Side-chain changes in a nanobody designed against YhgF

The starting design was a 116-residue nanobody (VHH), modelled against a surface of strands and loops on the protein YhgF from Bacillota. All structures and binding effects described here were predicted by computation, and none was measured.

Target sequence: MRPERDPRDELPAPLLKKDVLQLEDLKSGMELQGTVRNVVDFGAFVDIGVKQDGLVHISKLTKRFVKHPLDIVSVGDIVTVWVDSVDKQKGRVSLTMLPPGE

Starting design: QVQLQESGGGLVQAGGSLRLSCAASGNVSGIDYMGWYRQAPGKEREFVAGIYDGTGHYADSVKGRFTISRDNAKNTVYLQMNSLKPEDTAVYYCAAQYWGSYYKYWGQGTQVTVSS

Residues are numbered sequentially along each chain, without an antibody scheme. Binder Tyr33 in CDR1 and Tyr52 in CDR2 both lay against target Phe42, while Trp99 in CDR3 covered a patch around target Phe45 and Leu55. Binder Asp32 formed a salt bridge with target Arg92, and binder Lys104 and framework Tyr37 engaged target Asp41. Each candidate was built on and compared with the best design so far, called the working design.

The first candidate, Y52K, replaced a tyrosine resting on target Phe42, Leu55 and His57. If this change were made, binding would probably be severely compromised. No reliable complex was predicted, perhaps because a flexible, charged chain could not cover this largely nonpolar patch.

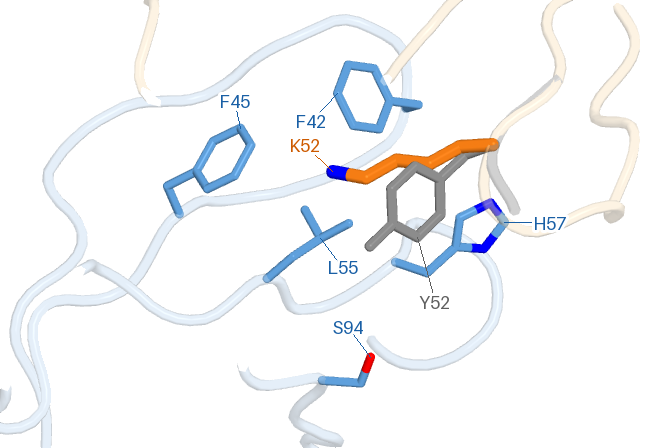
Y52K overlaid on the earlier pose, with the old side chain gray, the new one orange, and target residues including Phe42, Leu55 and His57 blue. Each close-up shows one of several predicted models, with close polar atoms joined by dashes; the text goes by what most predictions agree on, which may be fewer bonds.

Y52R put arginine in place of the same ring. In a word, the prediction was worse, and by a wide margin. The binding geometry was again uncertain, suggesting that a flat guanidinium group was no substitute for an uncharged aromatic ring.

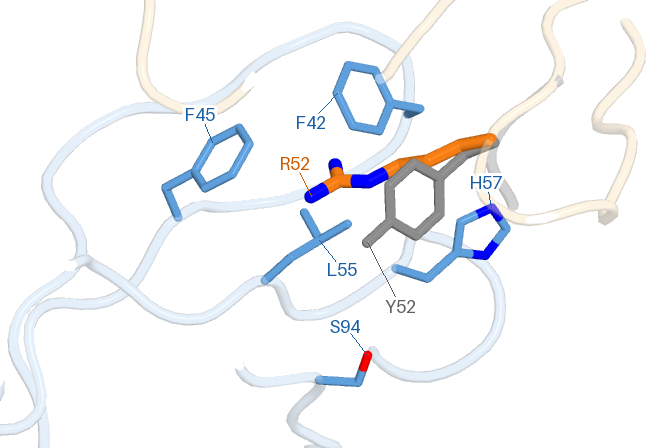
Y52R overlaid on the earlier pose, near target Phe42, Leu55 and His57.

D32I removed the aspartate paired with target Arg92. With it in place, the binder was predicted to match the working design, and the change was not kept. Ile32 met target Phe42 and binder Trp99 reached target Val93, so nonpolar contact may have offset the lost salt bridge.

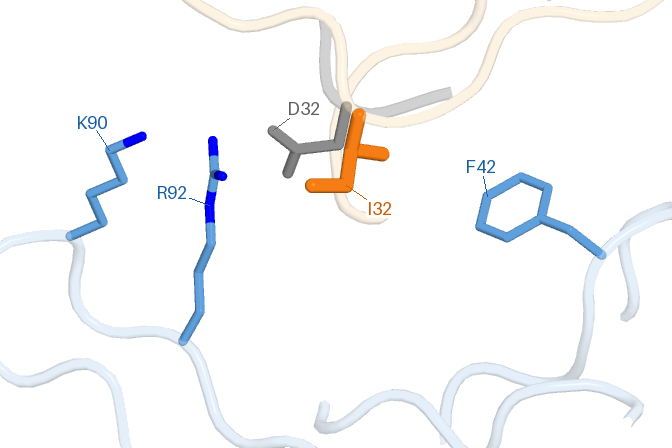
D32I with target Phe42, Lys90 and Arg92.

Y33I exchanged the CDR1 ring on target Phe42 for a branched aliphatic chain. Introduced into the working design, it produced a large loss in predicted binding. The binder could not be placed reliably, possibly because it depended on ring-to-ring contact there.

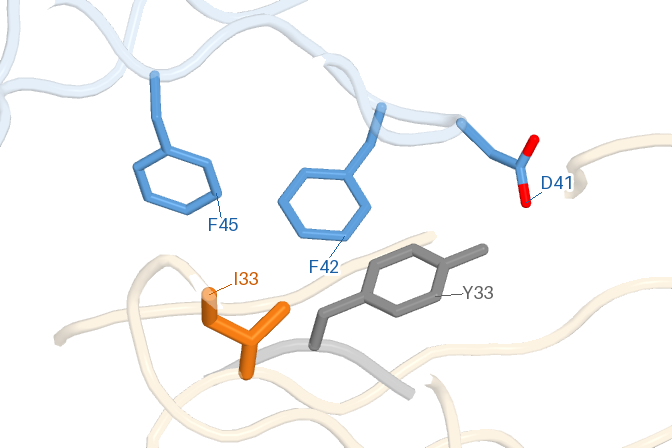
Y33I with target Asp41, Phe42 and Phe45.

Y33R/W99Y altered that tyrosine along with Trp99, which contacted target Phe45, Gly54, Leu55 and Arg92 and hydrogen-bonded to the backbone of target Asp53. Predicted binding was sharply down against the working design. No dependable complex emerged, and either the lost ring at 33 or the smaller ring at 99 could have been responsible.

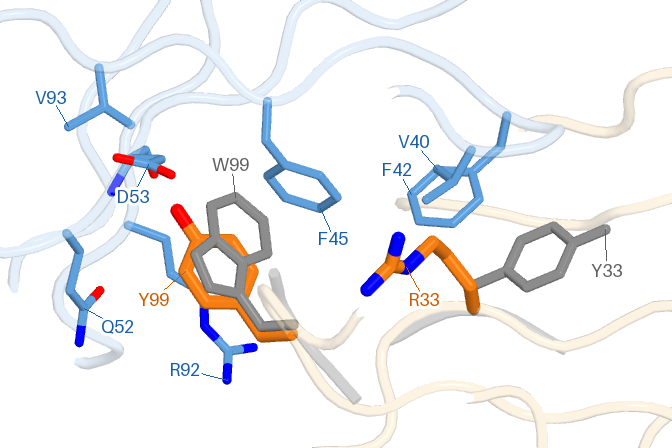
Y33R/W99Y overlaid on the earlier pose, near target Phe42, Phe45 and Arg92.

H57T shortened a CDR2 residue that leaned on target Ile58. The target was expected to find this candidate an essentially unchanged partner, so histidine stayed. Thr57 only grazed target His57 and Ile58, implying that the binder's histidine offered little net benefit.

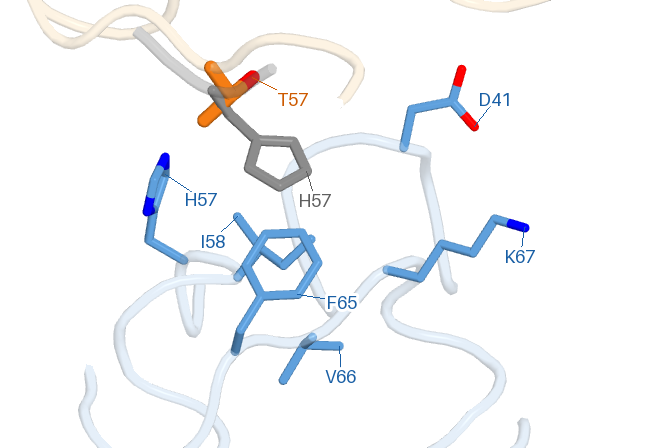
H57T with target His57, Ile58 and Phe65.

Y33L/Y58F/G100I changed the ring on target Phe42, a tyrosine brushing target Phe65, and a glycine whose backbone hydrogen-bonded to target Asn38. Made together, these changes would probably weaken binding greatly. No trustworthy arrangement was found; losing Tyr33 was a plausible cause, though the effects could not be separated.

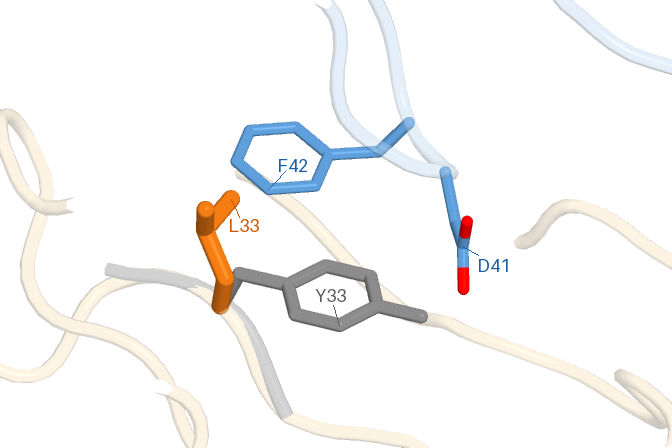
Y33L overlaid on the earlier pose, near target Asp41 and Phe42.

Y58F alone removed the hydroxyl from the tyrosine near target Phe65. The computed effect was best summed up as neutral, and the change was set aside. Phe58 made no lasting target contact, consistent with a peripheral position.

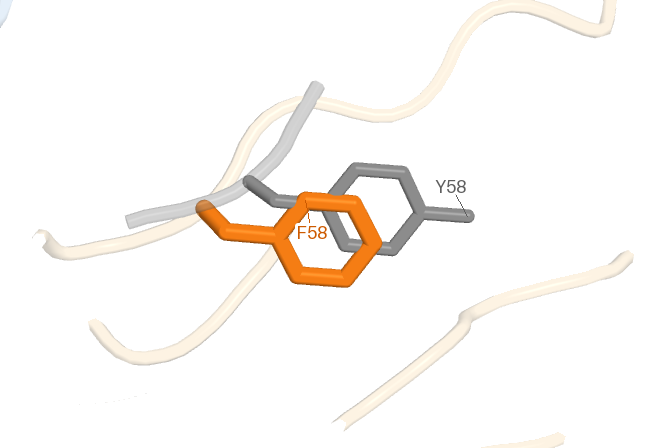
Y58F, with no target residue close enough to be drawn.

Y102F made the same substitution in CDR3, where the tyrosine skimmed target Asn38, Val39 and Val40. In the model, this binder appeared to equal the working design, which was retained. Phe102 settled against target Asn38, and the hydroxyl seemed dispensable.

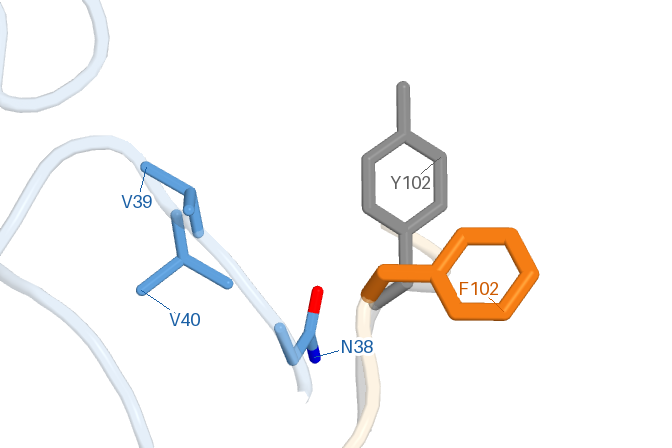
Y102F with target Asn38, Val39 and Val40.

Y33F/G100L/K104Y changed residues that contacted target Phe42, Asn38 and Asp41, respectively. In the working design, the set produced a steep loss in computed binding. The complex was poorly defined, and the missing hydroxyl, the bulk at 100 and the lost salt bridge were all possible causes.

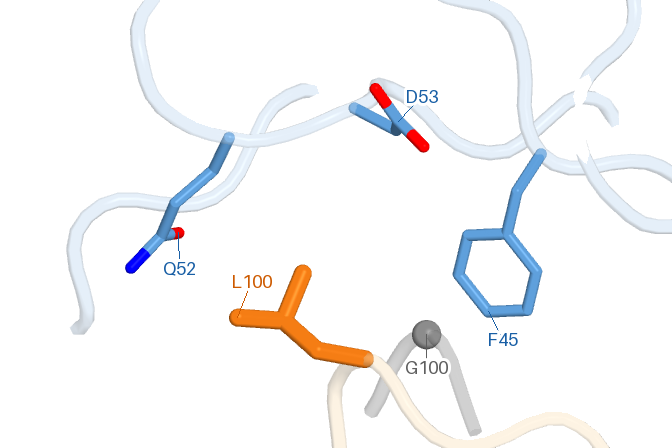
G100L overlaid on the earlier pose, near target Phe45, Gln52 and Asp53.

G100N added a small amide side chain where glycine had offered only its backbone to target Asn38. Predicted binding went up, and this candidate became the working design. Asn100 kept the backbone bond, added hydrogen bonds to target Asn38 and Asp53, and lay against target Phe45. Its amide, both a donor and an acceptor, probably suited this polar edge of the site.

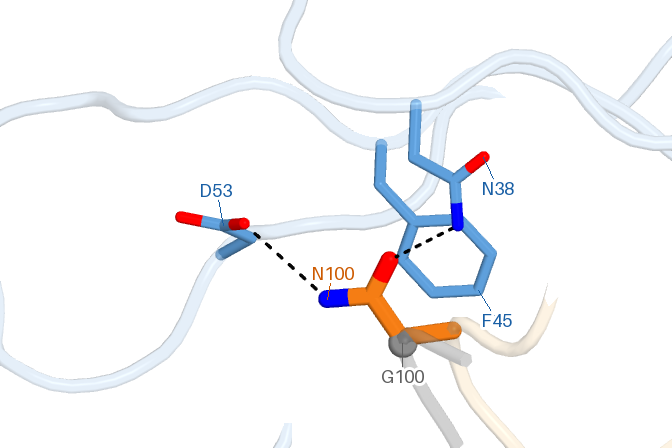
G100N with target Asn38, Phe45 and Asp53.

S101V/K104R replaced a serine in faint contact with target Asn38 and Val40 and the lysine paired with target Asp41. The target was predicted to find this binder a tighter partner, and both changes were carried forward. Val101 remained marginal, whereas Arg104 kept the salt bridge and also pressed against Asp41. Binder Gln97 lost a contact with target Phe42 but gained a hydrogen bond to the Asp41 backbone. A closer fit around that aspartate may explain the gain, although neither change was tested alone.

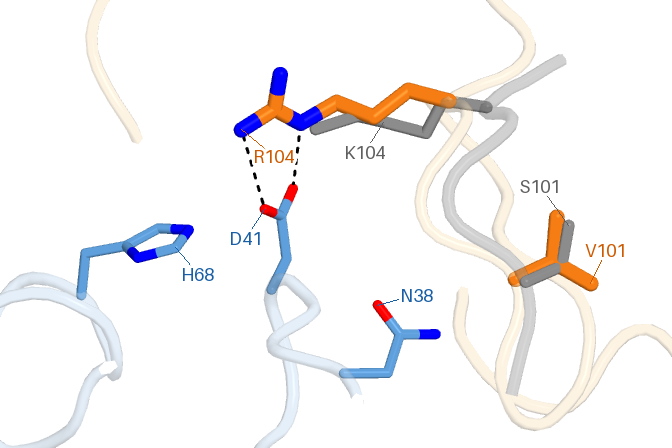
S101V/K104R with target Asn38, Asp41 and His68.

Y33F/H57Y/N100G removed the new amide and altered two other residues. By now binder Tyr33 touched target Asp41 and Phe42, while binder His57 touched target Ile58 and Phe65 and hydrogen-bonded to the backbone of target Val66. If these changes were made, binding would be expected to suffer badly. No clear binding mode remained; reverting Asn100 probably contributed, but its share was unknown.

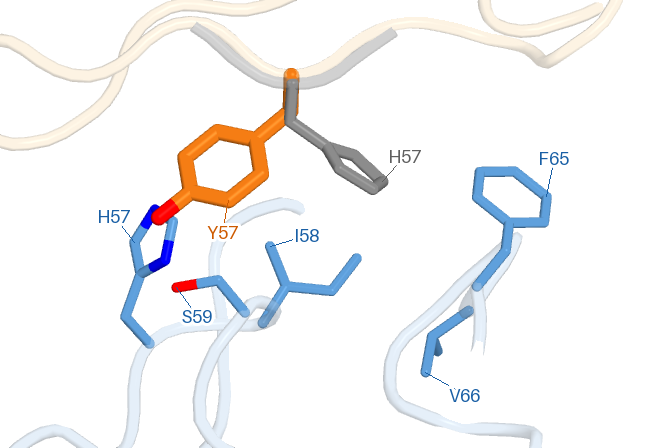
H57Y overlaid on the earlier pose, near target Ile58, Phe65 and Val66.

Y33R/Y52P/A59E replaced both tyrosines on target Phe42 and an alanine just reaching target Phe65. In short, the prediction was far worse. The binder's placement was unreliable, in keeping with the earlier losses of either ring.

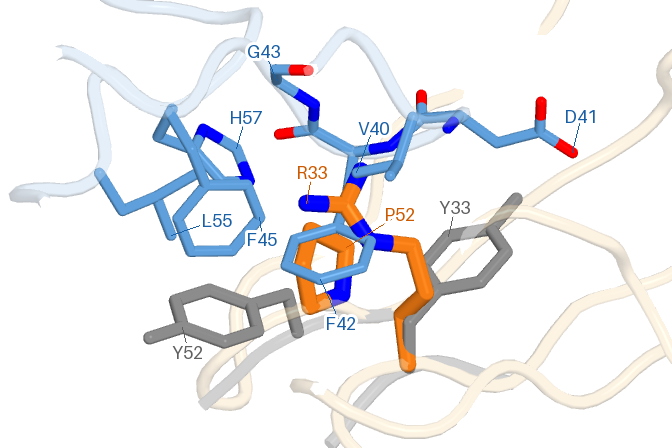
Y33R and Y52P overlaid on the earlier pose, near target Phe42, Leu55 and His57.

Y33L alone put leucine in place of the ring against target Asp41 and Phe42. With it, the binder was predicted to fall far short of the working design. As with isoleucine, no convincing complex formed in the model, suggesting that hydrophobicity alone was insufficient here.

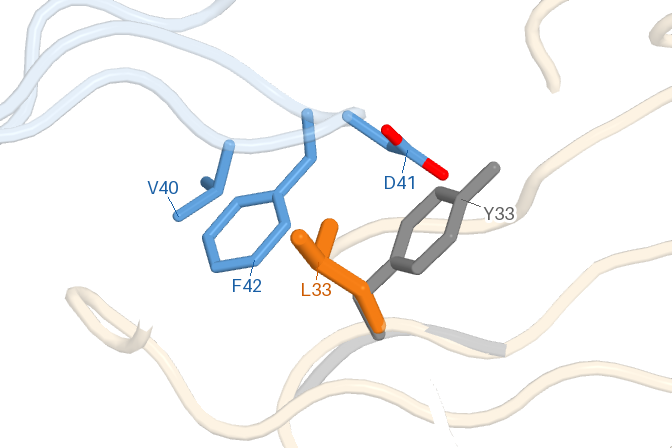
Y33L overlaid on the earlier pose, near target Val40, Asp41 and Phe42.

N100T replaced the asparagine that engaged target Asn38, Phe45 and Asp53. Introduced into the working design, it caused a large drop in predicted binding. Its contacts could not be established, but a side chain branching close to the backbone may have disfavored a loop shape open to glycine and asparagine.

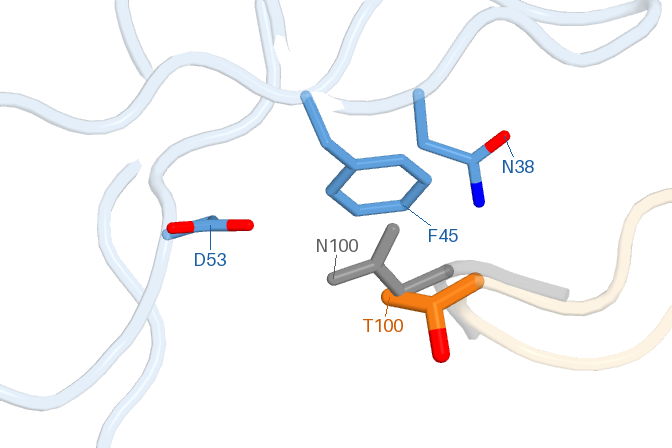
N100T with target Asn38, Phe45 and Asp53.

N100R exchanged the same asparagine for a long, positively charged residue. Computed binding was far down against the working design. Despite the nearby target Asp53, no reliable geometry emerged, again suggesting limits on space or backbone shape.

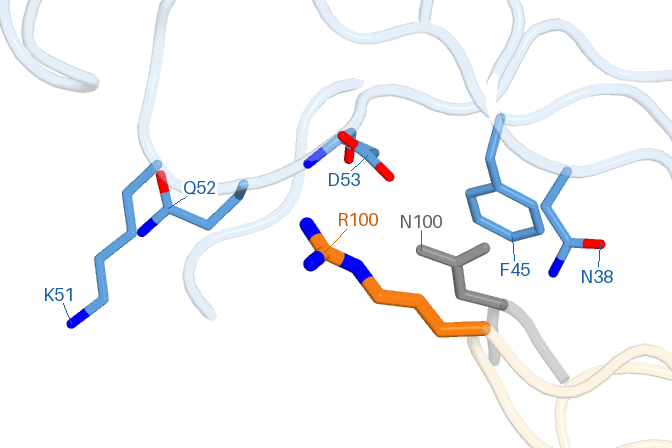
N100R overlaid on the earlier pose, near target Asn38, Phe45 and Asp53.

H57T was then repeated, this time removing a histidine in contact with target Ile58, Phe65 and the Val66 backbone. The result was a predicted tighter partner for the target, and the change was kept. Thr57 again lightly touched target His57 and Ile58, so the contacts did not explain the gain. The same change had been neutral earlier, suggesting that its value depended on the rest of the binder.

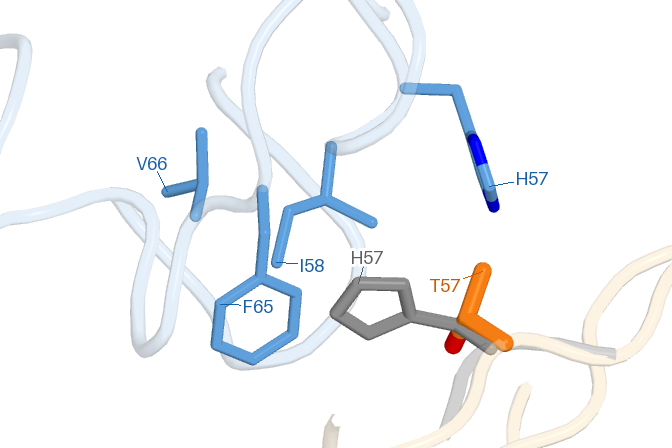
H57T with target His57, Ile58, Phe65 and Val66.

D53E/Y98R/Y102T changed binder Asp53, which had no persistent target contact, Tyr98, which grazed target Phe42, and Tyr102, which skimmed target Asn38, Val39 and Val40. If all three were made, binding would probably improve, and they were adopted. The new residues stayed equally peripheral, and binder Asn100 lost its hydrogen bond to target Asp53. The contacts offered no explanation, and no single change could be credited.

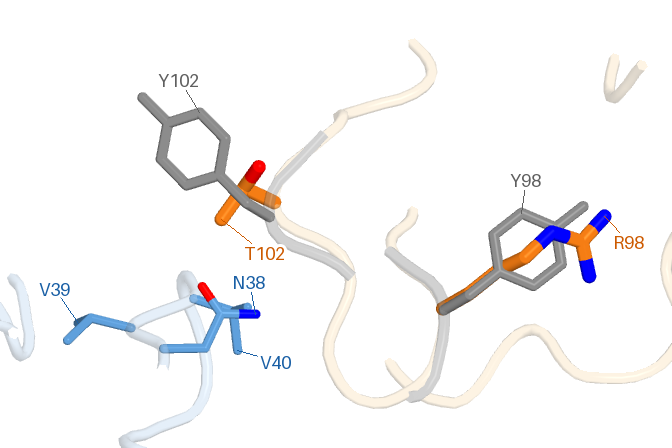
Y98R and Y102T with target Asn38, Val39 and Val40.

This last candidate was the best overall. It carried D53E/H57T/Y98R/G100N/S101V/Y102T/K104R, had a confidently modelled interface, and was predicted to bind far better than the starting design.

Final design: QVQLQESGGGLVQAGGSLRLSCAASGNVSGIDYMGWYRQAPGKEREFVAGIYEGTGTYADSVKGRFTISRDNAKNTVYLQMNSLKPEDTAVYYCAAQRWNVTYRYWGQGTQVTVSS

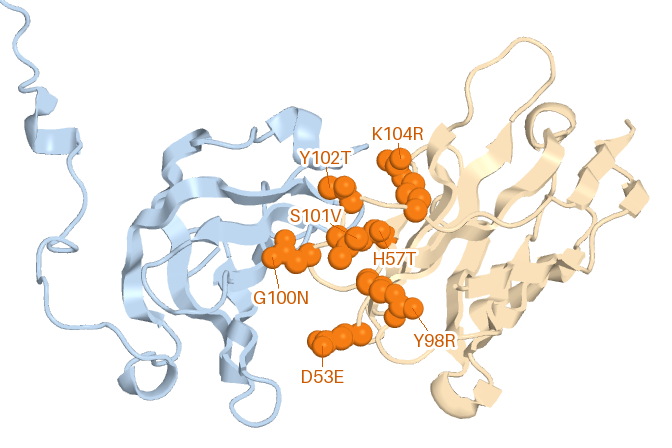
The whole final complex, with the target pale blue, the binder pale orange, and side chains that differ from the start as orange spheres.

Overall, the predictions favored an aromatic core bordered by polar contacts. Binder Tyr33 and Tyr52 met target Phe42, and binder Trp99 covered target Phe45, Leu55 and Arg92, although the tryptophan was never changed alone. Asparagine was preferred at binder position 100, beside target Asn38 and Phe45. Target Asp41 was held by hydrogen bonds from binder Tyr37 and Gln97 and by a positive charge at 104, where arginine was favored together with Val101. Binder positions 32, 58 and 102 tolerated substitution, and the small Thr57 was preferred in the later background. The predictions argued against aliphatic residues at binder position 33, positively charged ones at 52, and branched or long side chains at 100.